# Binding a mixed polar and hydrophobic surface on ribose-5-phosphate isomerase

The site on this ribose-5-phosphate isomerase, from candidate-phyla bacteria, posed a problem of mixed chemistry. Hydrophobic side chains lay among acidic and neutral polar groups across strand, loop and helix, and covering such a surface can strip water from groups that then need new partners. The starting binder was a helical miniprotein of 67 residues.

Target sequence: MNIYLAADHGGFKLKEHLENILSSENHEIVDLGPATTDPIDDYPDFAFSVAQAVANEKDSLGLLLCRSGQGVCVVANKIAGVRAAVAWNEEVARAGRRDDHINVLCLPSDYVSQKEAEKIVQAWLNAKPGQDERYMRRLEKIKAIEEHSKNY

Starting binder sequence: SDSPADEELKEEMRKVMFKAGFKIIKKRTKLKPEEVAPIVEELVEKVKKGELTVDEFWRAVIDVANQ

Predicted complex (target, then binder):
Amino acid sequence: MNIYLAADHGGFKLKEHLENILSSENHEIVDLGPATTDPIDDYPDFAFSVAQAVANEKDSLGLLLCRSGQGVCVVANKIAGVRAAVAWNEEVARAGRRDDHINVLCLPSDYVSQKEAEKIVQAWLNAKPGQDERYMRRLEKIKAIEEHSKNY
Amino acid sequence: SDSPADEELKEEMRKVMFKAGFKIIKKRTKLKPEEVAPIVEELVEKVKKGELTVDEFWRAVIDVANQ
């Protein structure tokens, strides 16, 4: 499974840590940057890149690390086909994957430790996208909203 | 209509697309950097000319990466 990964300067150390762990676990990690810290970086740039890759590759996932995680989540959700969420604990990540098929996970690097981040990511990756009819109906409504099908 | 500020923003976004497209293809193929750069540069230029949409650019990048 391909996992597209990026961070701003505030999430850079966490990105490097998670990349090392995930690479050792038989995931193909595509690091979209930055390779070094840049205190004036622009989080929309890398959030856009990750979200676009995920939207255009079936069965891929994205992982975004930013100080609060909120801005990267906003940007990712502007891309049709992406369902991004900020997760600050294991259950939030697990539920987001199971219930809402979150395909881009946003970690708030200022508010979670490296150990917590590992557990959050693992909970998300190990969760199975739920196929319950109720949840699938909601996902179809989200897709319709993205496609502006209301313009009939 | 495109203002000078809008064109500057578009150029910044095209640079983002080039950097990410290069990283994706380089990571996922056996191609050398000198082989990857011209591929991505051509795709970015087509976006600039309006010959590809942004979505078509990313699909093309992923298609190359899967070869």
């Amino acid at each position: 499974m391909n996992i597209y990964l990026a961070a701003d300067h505030g999430g850079f150390k966490l990105k490097e840590h998670l990349e090392n762990i995930l690479s050792s676990e038989n995931h193909e990690i595509v690091d979209l940057g930055p390779a070094t810290t840049d205190p004036i970086d622009d989080y929309p740039d890398f959030a856009f890149s990750v979200a676009q890759a995920v939207a255009n590759e079936k069965d891929s996932l994205g992982l975004l690390l930013c100080r609060s995680g909120q801005g990267v989540c906003v940007v990712a959700n502007k891309i049709a086909g992406v369902r991004a969420a900020v997760a600050w604990n294991e259950e939030v990540a697990r539920a987001g994957r199971r219930d809402d098929h979150i395909n881009v996970l946003c970690l708030p690097s200022d508010y979670v430790s490296q150990k917590e981040a590992e557990k959050i990511v693992q909970a998300w990756l190990n969760a199975k996208p739920g196929q319950d009819e109720r949840y699938m109906r909601r996902l179809e409504k989200i897709k319709a909203i993205e496609e502006h099908s209301k313009n009939y | 209509s495109d203002s000078p500020a809008d064109e500057e923003l578009k150029e910044e976004m095209r640079k983002v697309m080039f950097k990410a497209g290069f990283k994706i293809i380089k990571k996922r193929t056996k191609l050398k950097p000198e082989e990857v750069a011209p591929i991505v540069e051509e795709l970015v230029e087509k976006v600039k000319k309006g010959e590809l949409t942004v979505d078509e650019f990313w699909r093309a990048v992923i298609d190359v990466a899967n070869q």

All structures and binding effects here are a prediction model's presumably sensible estimates, not measurements. Each variant was made from the template, meaning the best design up to that point.

## The helical face and the strand patch

The swap p.Arg59Lys, in binder helix 3, was predicted to be harmless. Arginine had hydrogen-bonded to target Asn56 and rested against it, whereas lysine only grazed it, suggesting that the bond was dispensable. The template stayed as it was.

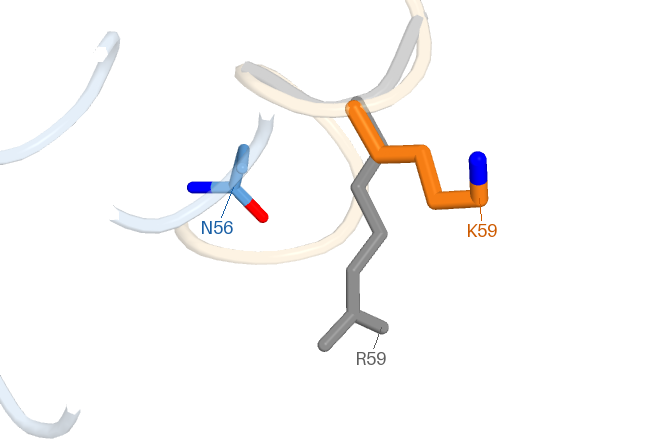
The p.Arg59Lys swap beside target Asn56, with the old side chain gray, the new one orange and the target blue. Here and below, any dashes link polar atoms that lie close in one sampled model; the discussion ignores those that don't recur across predictions.

Combining p.Ile24Val and p.Arg28Glu in helix 1 gave far lower predicted affinity. Binder Ile24 had covered target Tyr4, Val30 and Leu32, while binder Arg28 had hydrogen-bonded to Tyr4, leaned on Val30 and formed a salt bridge with target Glu57. The variant could not be placed reliably. Repulsion between the new glutamate and Glu57 was a plausible cause.

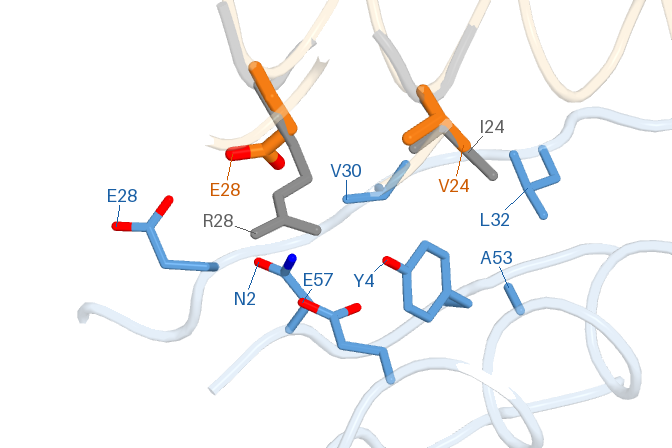
The p.Ile24Val and p.Arg28Glu swaps near target Tyr4, Val30, Leu32 and Glu57.

In helix 2, p.Glu42Gly left predicted affinity about the same and was not kept. Neither residue made a lasting contact with the target.

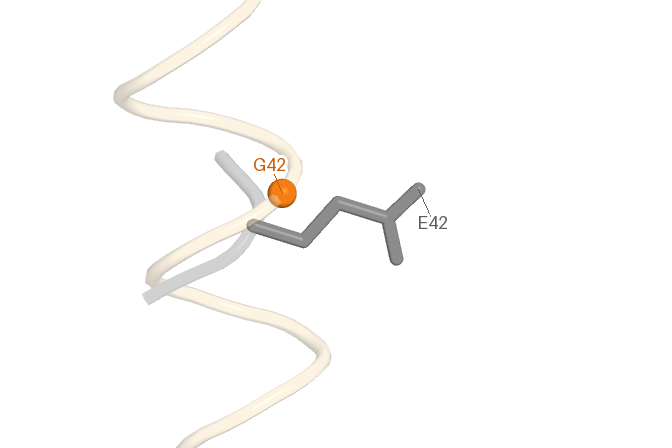
The p.Glu42Gly swap, with no target residue near enough to draw.

## Helix 1 along the target's loop and strands

Together, p.Ala20Lys and p.Lys27Arg were predicted to be very harmful. Binder Ala20 had lightly touched target Leu32 and Ser49, and binder Lys27 had lain against target Val30. No dependable binding geometry emerged. Lysine may have been too large for the alanine's space, though neither swap was tested alone.

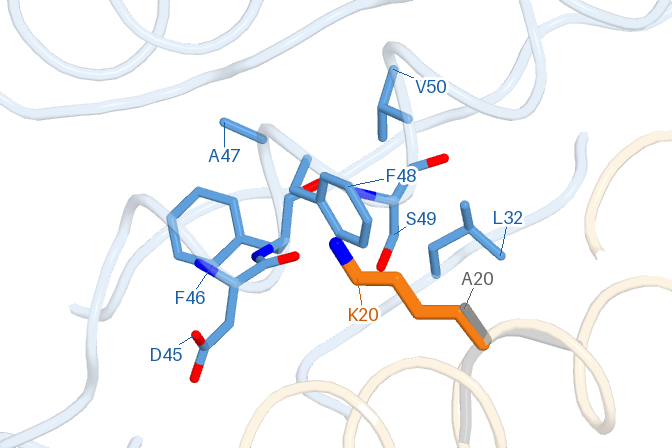
The p.Ala20Lys swap, overlaid on the template's pose, near target Leu32, Asp45 and Ser49.

Predicted affinity with p.Lys23Asp and p.Asn66Trp was far lower. Binder Lys23 had rested on target Leu32 and hydrogen-bonded to its backbone, while Asn66 in binder helix 3 had only brushed target Glu57. The variant's placement was uncertain. A short acid probably could not replace lysine as a hydrogen-bond donor, but the bulky tryptophan may also have interfered.

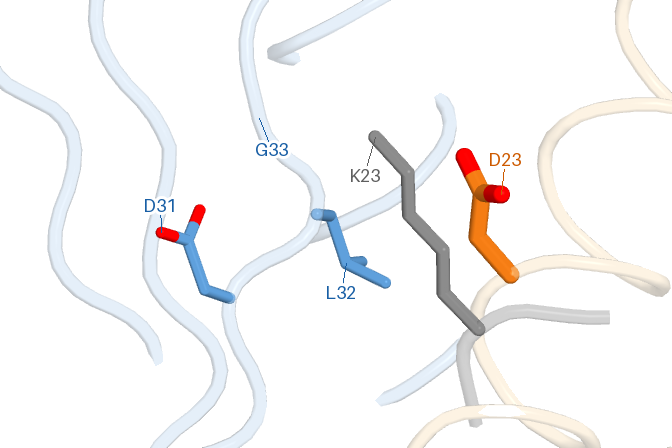
The p.Lys23Asp swap beside target Asp31, Leu32 and Gly33.

The pair p.Glu12Arg and p.Glu41Ala was predicted to be helpful, and both entered the template. Neither glutamate had engaged the target steadily, nor did the new alanine in helix 2. Binder Arg12, however, formed a salt bridge with target Asp42, although binder Lys23 lost its bond to the target backbone. Reversing a charge beside an acidic surface was the likelier, but unproven, source of the gain.

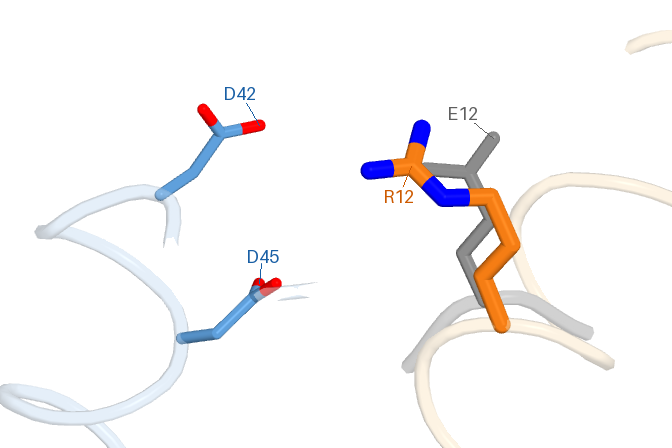
The p.Glu12Arg swap near target Asp42 and Asp45.

The variant with p.Ile24Val and p.Lys27Thr showed little change in predicted affinity and was not adopted. Valine kept target Tyr4 and Val30 but lost Leu32, and threonine still met Val30. Binder Trp58 gave up target Phe48 and Ser49 and gained Ala53. Tolerance of valine here pointed to p.Arg28Glu as the main problem in the earlier pair.

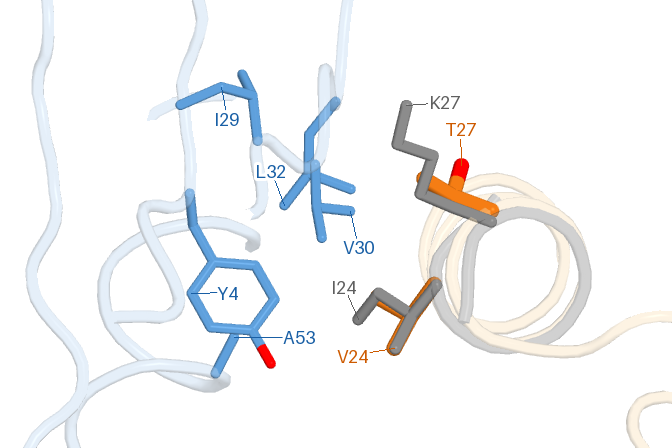
The p.Ile24Val and p.Lys27Thr swaps near target Tyr4, Val30 and Leu32.

Introducing p.Lys19Pro with p.Arg28Tyr was predicted to be severely harmful. In the template, binder Lys19 had paired with target Asp38, and binder Arg28 with target Glu57. The variant had no trustworthy bound arrangement. Neither replacement could supply a positive charge, and proline may also have distorted helix 1.

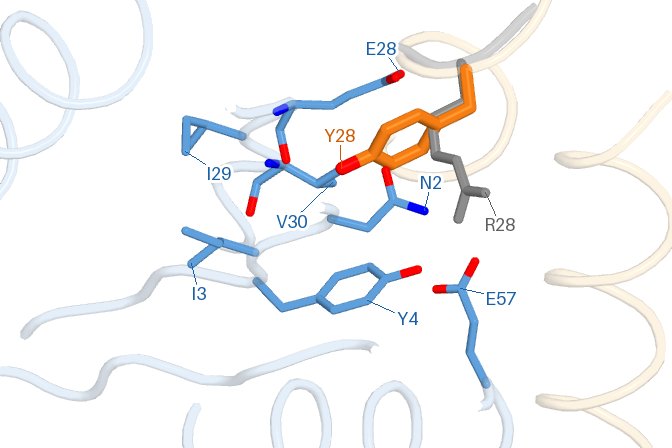
The p.Arg28Tyr swap, overlaid on the template's pose, near target Tyr4, Val30 and Glu57.

## The acidic edge and the amides of the target helix

With p.Arg12Phe and p.Arg59Glu, predicted affinity was much lower. Binder position 12 traded its salt bridge to target Asp42 for packing against Asp45, and position 59 still touched target Asn56 but without a hydrogen bond. Binder Lys23 regained its backbone bond, while binder Trp58 lost target Ser49. Removing positive charges and adding an acid probably suited this acidic site poorly.

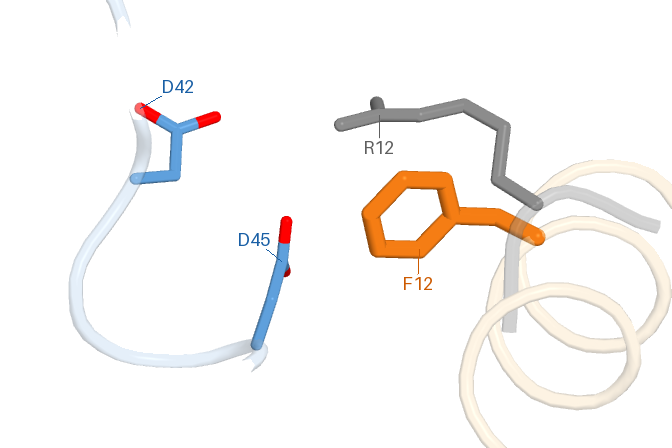
The p.Arg12Phe swap near target Asp42 and Asp45.

On its own, p.Asp55Asn in helix 3 gave higher predicted affinity and was carried forward. Aspartate had only skimmed target Gln52 and Asn56, whereas asparagine hydrogen-bonded to Asn56. The amide is nearly the same size, so the benefit probably came from adding a donor, removing a negative charge, or both.

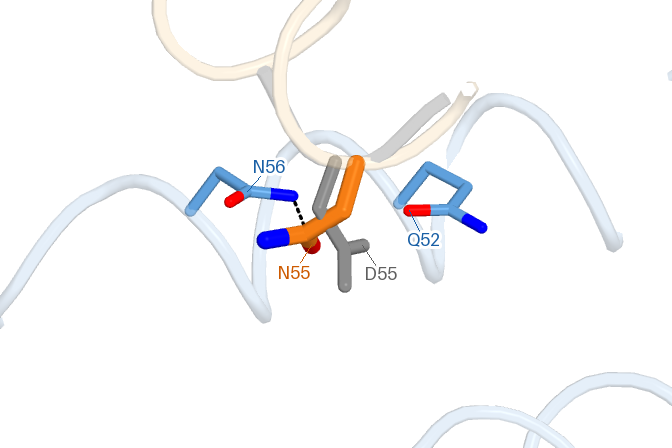
The p.Asp55Asn swap beside target Gln52 and Asn56.

The swaps p.Arg28Ser and p.Arg59Thr were predicted to be strongly harmful. Serine lost the bonds to target Tyr4 and Glu57 and scarcely reached Val30. Threonine preserved a hydrogen bond to target Asn56, although binder Asn55 lost its own. The contacts suggested that most of the cost lay at binder position 28.

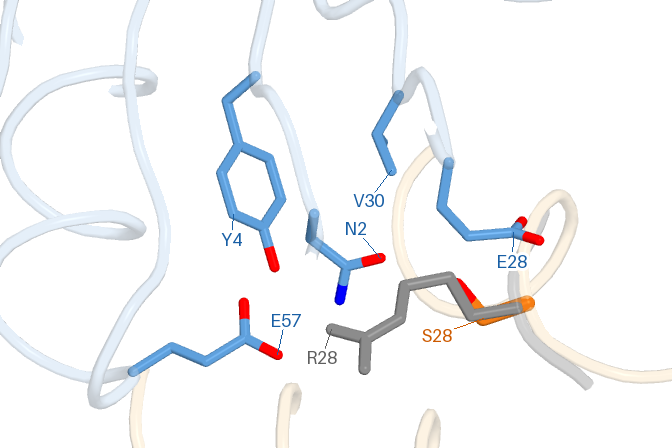
The p.Arg28Ser swap near target Tyr4, Val30 and Glu57.

## The aromatic contacts and their surroundings

Pairing p.Arg14Tyr with p.Trp58Phe was predicted to be harmless, and the template was retained. Binder position 14 had no stable target contact either way. Phenylalanine kept the tryptophan's contacts with target Phe48, Gln52 and Asn56 but not Ser49, so a smaller ring seemed sufficient. Binder Val54 settled against target Phe48, and binder Arg59 lost its hydrogen bond.

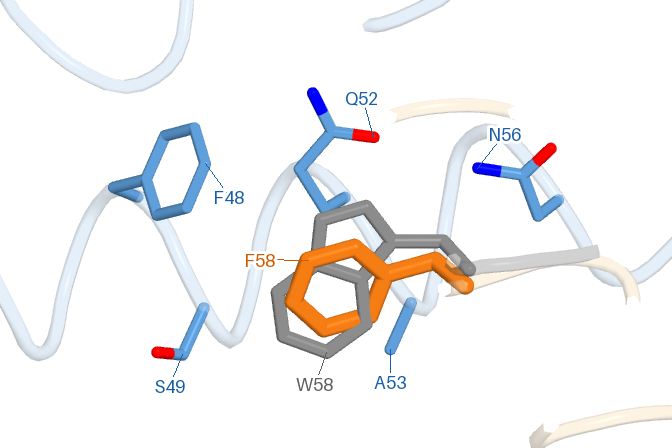
The p.Trp58Phe swap near target Phe48, Ser49, Gln52 and Asn56.

For p.Arg28Val with p.Arg59Lys, predicted affinity was far lower. The hydrogen bonds and salt bridge made by the arginines gave way to faint contacts with target Val30 and Asn56. New contacts from binder Lys19 to target Asp38, Ile40 and Asp41 did not compensate. Since p.Arg59Lys alone had been tolerated in the starting design, losing binder Arg28 was the probable cause.

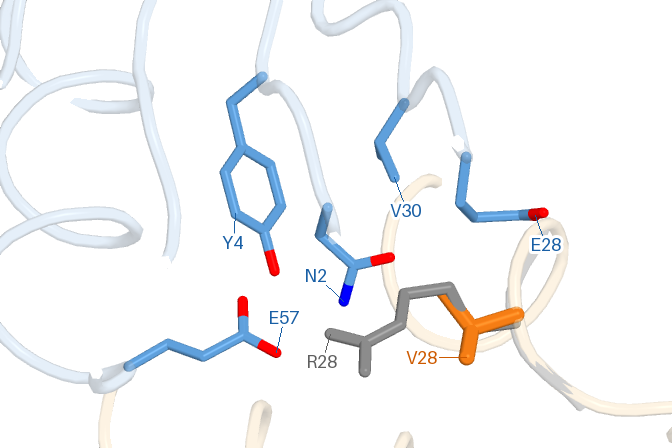
The p.Arg28Val swap near target Tyr4, Val30 and Glu57.

The combination of p.Arg28Ala and p.Trp58Thr was predicted to be very harmful. It removed both the arginine linking target Tyr4 and Glu57 and the ring lying along the target helix. With no credible pose for the variant, the loss could not be divided between them.

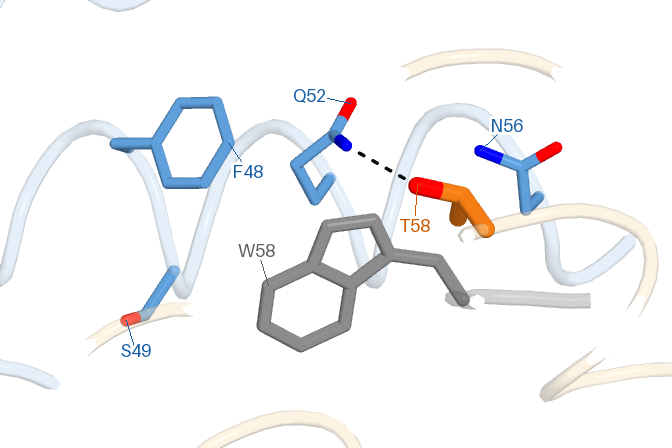
The p.Trp58Thr swap near target Phe48, Ser49, Gln52 and Asn56.

A variant carrying p.Ala20Glu and p.Arg59Phe had much lower predicted affinity. Its position on the target was unresolved. Phenylalanine could not reproduce the arginine's hydrogen bond to target Asn56, but that bond had been lost before at little cost. Crowding or charge burial by glutamate near target Leu32 and Ser49 therefore seemed the stronger explanation.

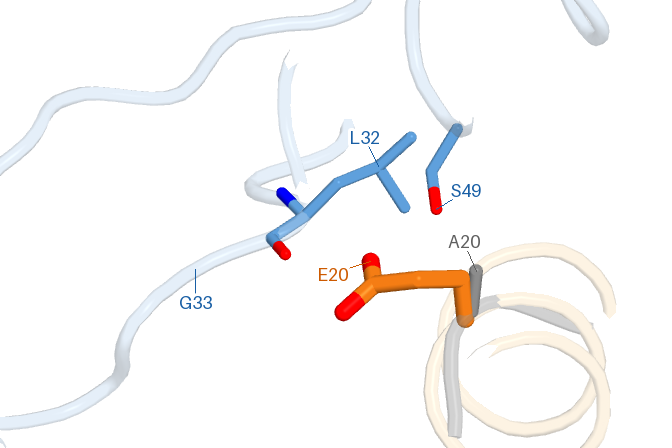
The p.Ala20Glu swap, overlaid on the template's pose, near target Leu32, Gly33 and Ser49.

Making p.Val54Ala alongside p.Trp58Phe was predicted to be helpful, and this variant became the template. Alanine, like valine, only brushed target Phe48 and Gln52. Phenylalanine retained the tryptophan's contacts with target Phe48, Ser49, Gln52 and Asn56, and binder Asn55 gained a backbone hydrogen bond with Asn56. As phenylalanine had brought no gain when paired with p.Arg14Tyr, trimming both neighbours may have let helix 3 seat better.

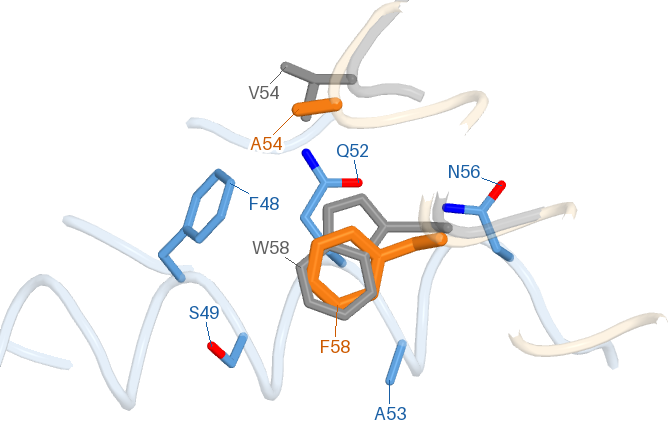
The p.Val54Ala and p.Trp58Phe swaps near target Phe48, Ser49, Gln52 and Asn56.

## The whole interface

That template was the best design overall, with a confidently modelled interface and far higher predicted affinity than the start. It carried p.Glu12Arg, p.Glu41Ala, p.Val54Ala, p.Asp55Asn and p.Trp58Phe.

Final binder sequence: SDSPADEELKERMRKVMFKAGFKIIKKRTKLKPEEVAPIVAELVEKVKKGELTANEFFRAVIDVANQ

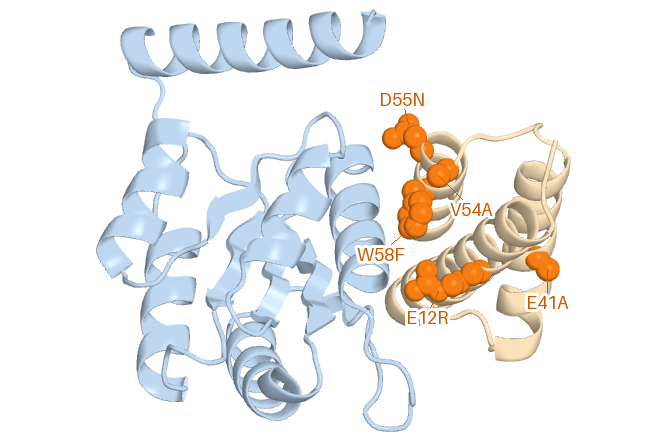
The final complex, with the target pale blue, the binder pale orange and side chains differing from the start as orange spheres.

On binder helix 1, the predictions favored Arg28 most consistently, where it joined target Tyr4, Val30 and Glu57. They also favored a positive residue at binder position 12, whose final salt bridge was with target Asp45 rather than Asp42. Binder Lys23 ended up bonded to the backbone of target Leu32, while positions 24 and 27 supplied packing and tolerated smaller side chains. Binder Met13 and Val16 rested on target Phe48 and Asp45, respectively, but were never varied.

On binder helix 3, the predictions favored a neutral amide at 55 for target Gln52 and Asn56, and an aromatic ring at 58, best as phenylalanine with alanine at 54. Position 59 accepted arginine or lysine, and the untested Ile62 covered target Asn56 and Glu57. The binder changes to avoid, all inferred from paired swaps, were replacing Arg28, putting large charged residues at 20, placing proline within helix 1, and adding acids along the binding face.